The target was an HxlR family transcriptional regulator from Chitinophaga.

Target sequence: MEKNTISEQQAVSMTDELQLLMENNIALTNAMQVIGGKWKLLLLNSIRLDCPARFGELRKKMQDITHATLTAQLRELEQDGIIERKVYAEVPPRVEYKLTPLGITLVPIITSLCDWGEAYKNRMV

Starting binder sequence: PLSDEDYEIIEDWYELNGYAVIYPKEKVIEQLADYIERTGKTAEELDEDDFYFDENGILHERQ

Folding the sequences together gives this model.
Amino acid sequence: MEKNTISEQQAVSMTDELQLLMENNIALTNAMQVIGGKWKLLLLNSIRLDCPARFGELRKKMQDITHATLTAQLRELEQDGIIERKVYAEVPPRVEYKLTPLGITLVPIITSLCDWGEAYKNRMV
Amino acid sequence: PLSDEDYEIIEDWYELNGYAVIYPKEKVIEQLADYIERTGKTAEELDEDDFYFDENGILHERQ
């Protein structure tokens, strides 16, 4: 271990920094694959506050979202294990959305983004 | 006549509202298509407050 020169120690440190950067970019990419885009965080915020949520109610709360876009967003969130869809076999059927335990782990992140966004808006005023 | 996009929305409506648990797909799709054409709505304007399906799978308009 004493064989390392200062130049070798600096090269090892730079390699560690590059590895950390790559790992952080991979992690951020994974997160954005799940929660990225215009609508998903807004939908999760609505679902957590109005649990259980229904499709029509979500669409009304998300101004200007199309039916096709909302459908795709909800399907992706369900496929990723973030929300669950419950079907009640009554007449007519009733469908409700709620956060899964995994989805609930996103709540502190959503809250932090809300806090940051509000602080940002206040600075720009 | 309904577009391919309108039928996609109707099929999504069928799946997302849980109709597959109770009703045959073709019966629901045909009635939603007829409803949209009769009312002059688009498939995008479908709203669960405006209609319902009874226990026999027949669509009824709400007042």

All structures and binding outcomes described here were computed, not measured.

With leucine in place of the binder's Ile22, the predicted verdict for binding was essentially no change. Neither version settled into a reliable pose, so there were no contacts to compare. The starting design remained the template for the next variant.

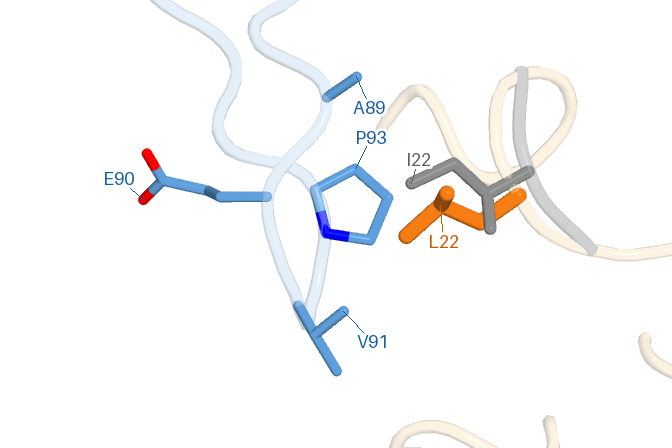
Leucine in place of Ile22 near target Ala89, Glu90, Val91 and Pro93, with the old side chain gray, the new one orange and target residues blue. Each close-up shows one of several predicted models, with close polar atoms joined by dashes; a bond that most other predictions lack is treated as absent in the text.

With methionine in place of Leu16, in the binder's first helix, the complex was predicted to form more readily. A credible pose now emerged, with Met16 resting against the target's Phe55, Thr71 and Leu74 and its backbone hydrogen-bonded to Arg85. The longer, unbranched side chain probably fitted this largely hydrophobic patch better. This variant became the template.

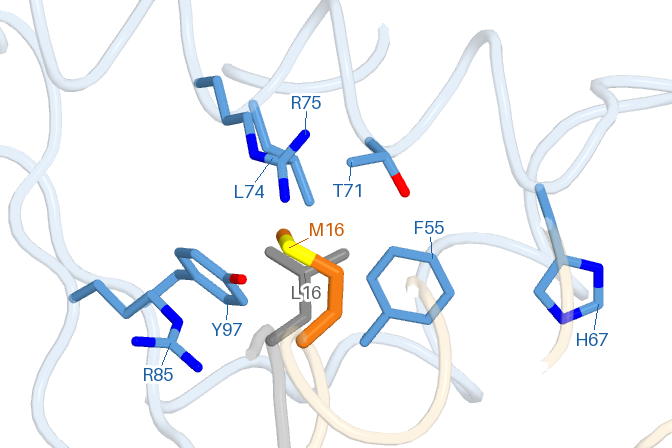
Methionine in place of Leu16, with target Phe55, Thr71, Leu74 and Arg85.

For glutamine in place of Asn17 together with leucine in place of Ile22, the computed call was that binding went up. Gln17, in the first helix, only grazed the target's Phe55, Pro93 and Val95, and no longer brushed Arg85. Leu22, in a loop, kept isoleucine's contacts with the target's Ala89, Val91 and Pro93 but left Glu90. The backbone of binder Leu46 gained a hydrogen bond to target Arg59, while Met16 lost its bond to Arg85. Leucine had been tried alone only without a reliable pose, so neither change could be credited. Both were carried forward.

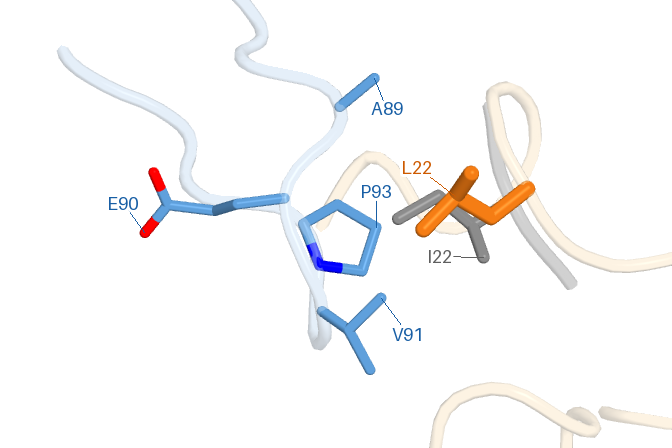
Leucine in place of Ile22, with target Ala89, Glu90, Val91 and Pro93.

In silico, the affinity of the variant with methionine in place of Tyr23 and arginine in place of Asp54 fell far below the template's. The loop residue Tyr23 had lain against target Pro93, and Asp54, on a strand, had just reached target Val91. Afterwards no dependable pose remained. Losing an aromatic ring against proline may have mattered, but the charge reversal could also have been responsible.

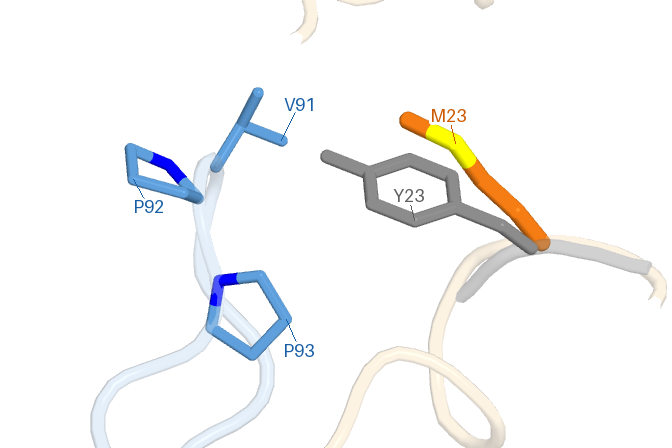
Methionine in place of Tyr23, with target Val91, Pro92 and Pro93.

The variant with arginine in place of Glu48 showed greatly reduced predicted binding. This loop glutamate had only skimmed the target's Gly56 and Glu57, whereas arginine hydrogen-bonded to the backbone of target Pro93. Binder Met16 regained its bond to Arg85, but Leu46 lost its bond to Arg59 and Glu55 came off target Val91. A positive charge was perhaps poorly suited to a surface carrying Arg54, Arg59 and Lys60.

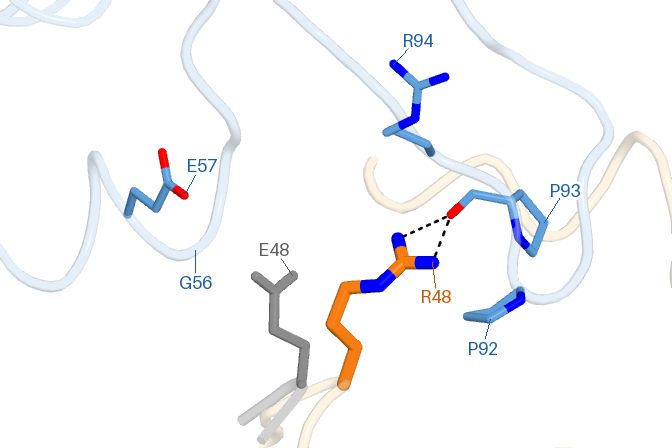
Arginine in place of Glu48, with target Gly56, Glu57 and Pro93.

When methionine was introduced in place of Val21, the predicted verdict was impairment. In its loop, valine had touched the target's Val87, Ala89 and Pro93. Methionine lost Pro93, and a new salt bridge from binder Glu48 to target Arg54 did not compensate. A compact, branched side chain seemed to fit here better.

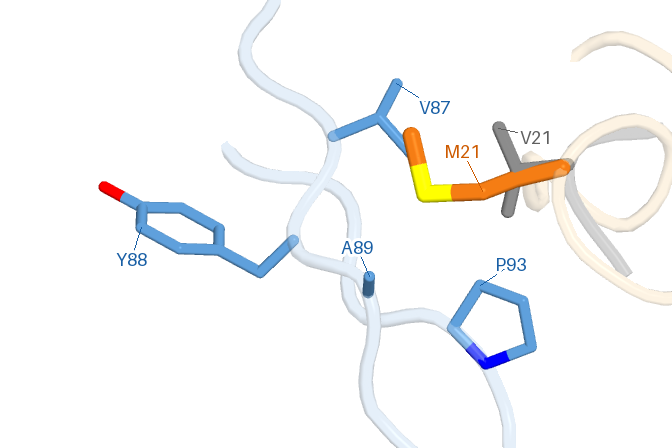
Methionine in place of Val21, with target Val87, Ala89 and Pro93.

With aspartate in place of Glu48, the modelled complex formed about as readily as before. The shorter acid made a salt bridge with target Arg54, and the backbone of binder Leu46 gained a hydrogen bond to target His67. These additions brought no evident benefit, and the template kept its glutamate.

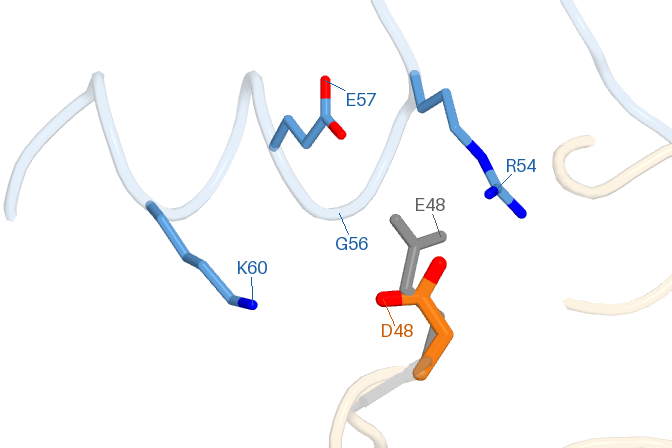
Aspartate in place of Glu48, with target Arg54, Gly56 and Glu57.

For phenylalanine in place of Ile9 and isoleucine in place of Glu11, both in the first helix, the call was that predicted binding went sharply down. Phe9 leaned on target His67 as isoleucine had, and position 11 made no lasting contact either way. Binder Met16 and Glu48 gained hydrogen bonds, but Asp12 left target Thr71, and Glu44 lost both its contact with Thr66 and its bond to the His67 backbone. The bulkier ring may have displaced its neighbours, though the two changes were not separated.

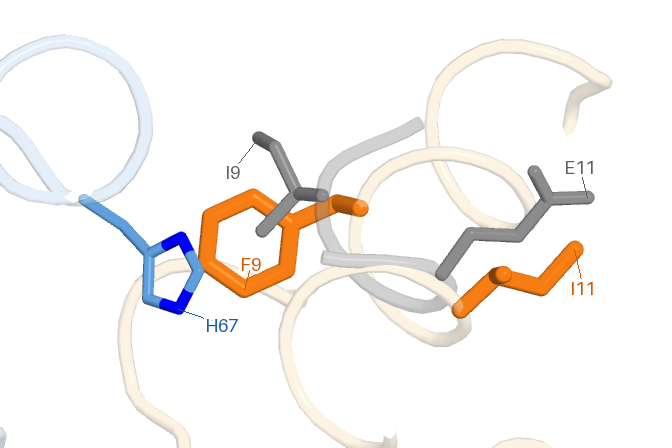
Phenylalanine in place of Ile9 and isoleucine in place of Glu11, with target His67.

In silico, tryptophan in place of Glu44 with glycine in place of Asp47 left affinity far below the template's. Glu44 had held target Arg59 through a salt bridge and a backbone hydrogen bond, packed against Thr66 and His67, and bonded to the His67 backbone. Asp47, in the same loop, had paired with target Lys60. Without these acids no convincing pose was found, suggesting that the loop needed negative charge against this basic patch.

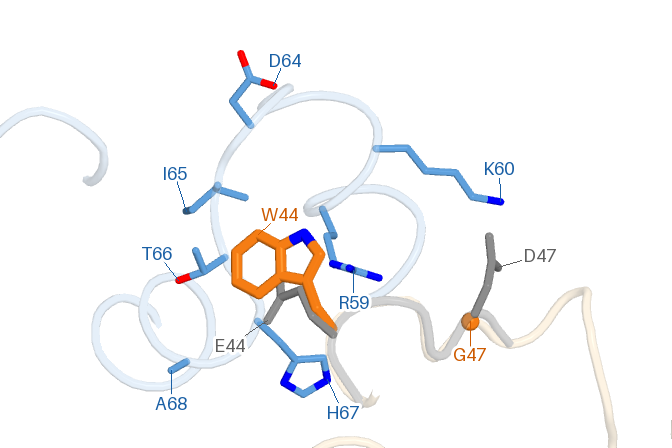
Tryptophan in place of Glu44 and glycine in place of Asp47, laid onto the earlier pose beside target Arg59, Lys60, Thr66 and His67.

The variant with aspartate in place of Glu44 showed improved predicted binding. Asp44 kept both links to target Arg59, the contact with Thr66 and the bond to the His67 backbone, but no longer packed against His67. Binder Leu46 and Asp47 also lost their links to Arg59 and Lys60. The contacts did not explain the gain, although a shorter acid may have been easier to hold in position. This became the template.

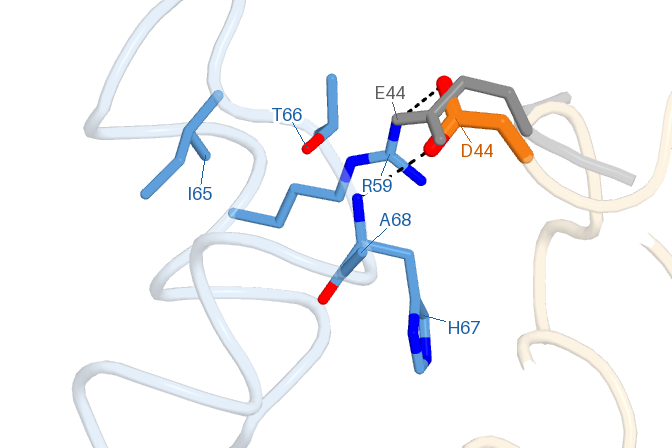
Aspartate in place of Glu44, with target Arg59, Thr66 and His67.

With proline in place of Glu48 and leucine in place of Phe53, the predicted verdict was severe impairment. Position 48 moved from the edge of target Gly56 onto His67, while Leu53, on a strand, touched target Val91 and Pro92 as lightly as phenylalanine had. Despite some new contacts elsewhere, binder Trp13 lost His67 and Val21 lost Val87 and Pro93. Either a stiffened loop or a smaller strand residue could have shifted the binder.

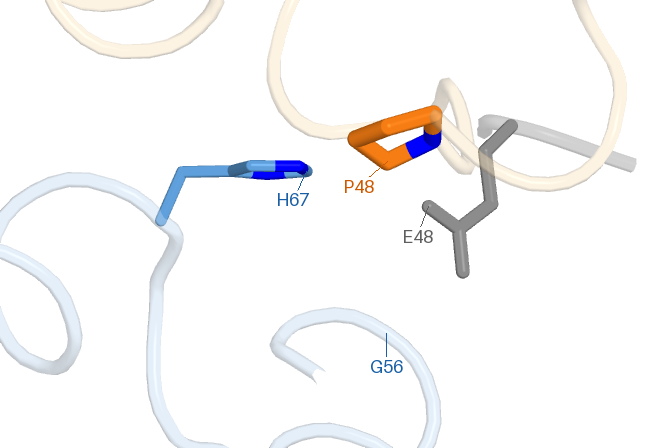
Proline in place of Glu48, with target Gly56 and His67.

When the binder took serine in place of Ile9, the complex was predicted to form less readily. Isoleucine's light touch on target His67 disappeared, and new backbone hydrogen bonds from binder Asp44 and Leu46 to that histidine did not make up for it. Some hydrophobic bulk here apparently helped.

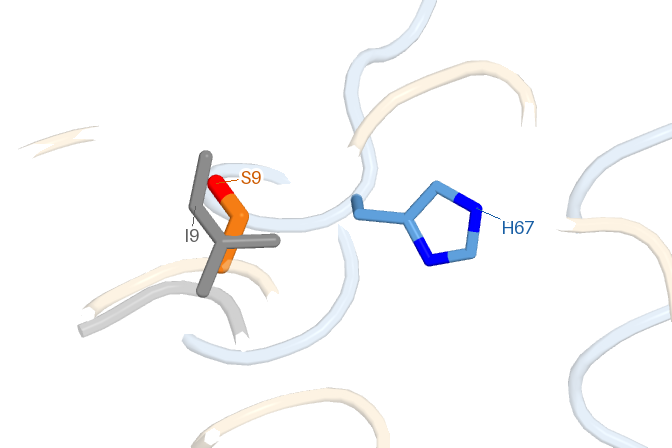
Serine in place of Ile9, with target His67.

For phenylalanine in place of Leu22, the computed call was that binding went down. The ring added target Ala89 and Glu90 to leucine's contacts with Val91 and Pro93, but binder Val21 came away from Val87, and Glu55 from Val91. The larger side chain probably gained its contacts at its neighbours' expense.

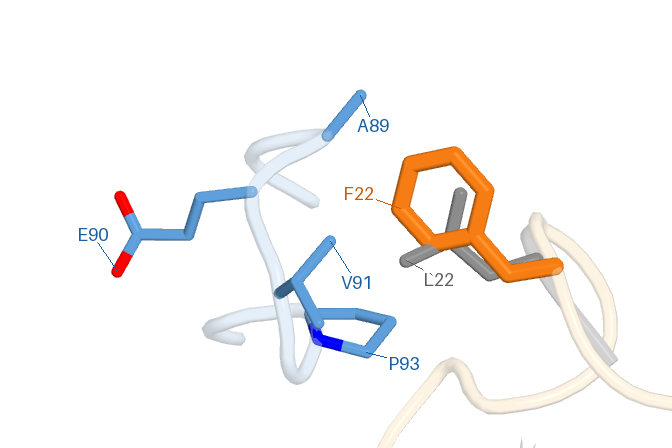
Phenylalanine in place of Leu22, with target Ala89, Glu90, Val91 and Pro93.

In silico, histidine in place of Trp13, in the first helix, raised affinity far above the template's. Tryptophan had simply rested against target His67. Histidine kept that packing and added a hydrogen bond, presumably because its smaller ring could place a nitrogen suitably. This variant became the template.

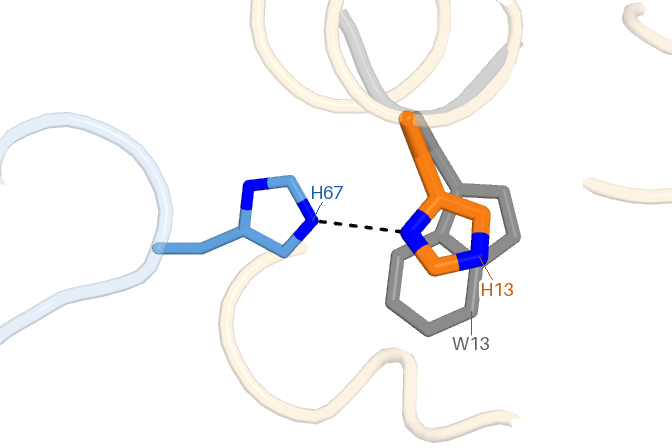
Histidine in place of Trp13, with target His67.

The variant with tyrosine in place of His13 showed reduced predicted binding. Like tryptophan, tyrosine lay against target His67 without hydrogen-bonding to it. Binder Ile9 also lost its contact there, although the backbones of Asp44 and Leu46 gained bonds to His67. An aromatic ring alone seemed insufficient.

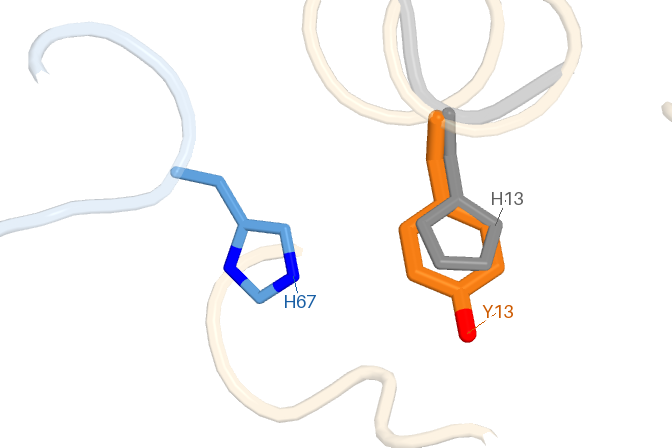
Tyrosine in place of His13, with target His67.

With asparagine in place of His13, the predicted verdict was impairment. Asparagine kept the hydrogen bond to target His67 but lost the packing. Taken with tryptophan and tyrosine, this suggested that the position needed both interactions, which only histidine had supplied.

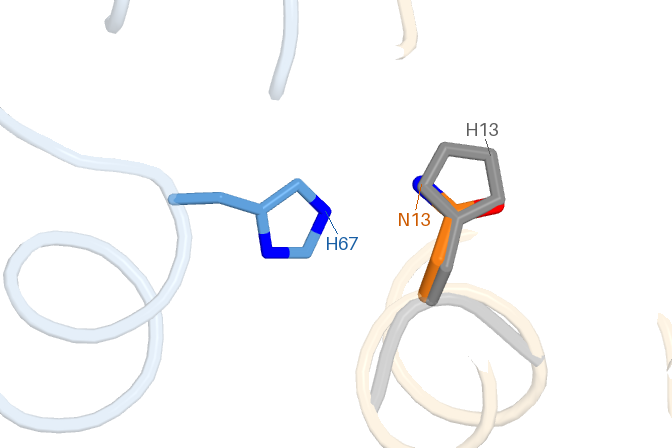
Asparagine in place of His13, with target His67.

The best design overall was the variant that introduced His13, which also carried Met16, Gln17, Leu22 and Asp44. It had a confidently modelled interface and was predicted to bind far better than the starting design.

Final binder sequence: PLSDEDYEIIEDHYEMQGYAVLYPKEKVIEQLADYIERTGKTADELDEDDFYFDENGILHERQ

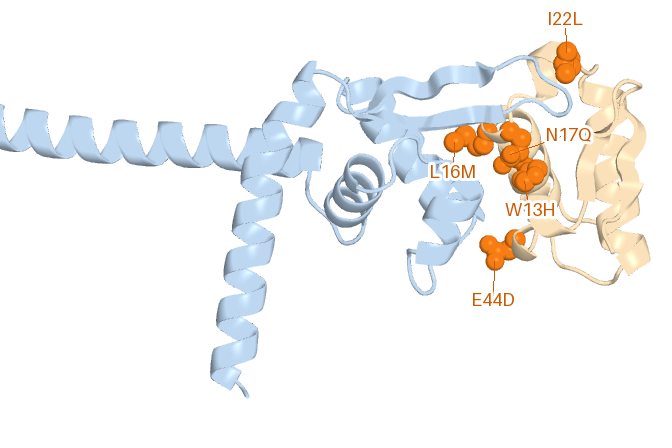
The whole final complex, with the target pale blue, the binder pale orange and side chains that differ from the start as orange spheres.

For this target, the predictions favored a helix with methionine at binder position 16 against the target's Phe55, Thr71 and Leu74, and histidine at 13, both packing and hydrogen-bonding with target His67, with isoleucine at 9 alongside. Acids faced the target's basic residues: aspartate at 44, preferred to glutamate, met Arg59, while Asp12 and Glu15 paired with Arg75 and Asp49 with Lys60, though those last three were never varied. The target's Val87 to Pro93 stretch suited modest aliphatic side chains, valine at 21 and leucine at 22, with binder Tyr19 and Tyr23 resting on Pro93 and Glu55 on Val91.

The predictions argued against enlarging positions 21 or 22, placing serine at 9 or arginine at 48, stripping the acids from 44 and 47 together, and giving position 13 only a ring or only a hydrogen bond. Extra contacts were not enough when they came at the cost of established ones.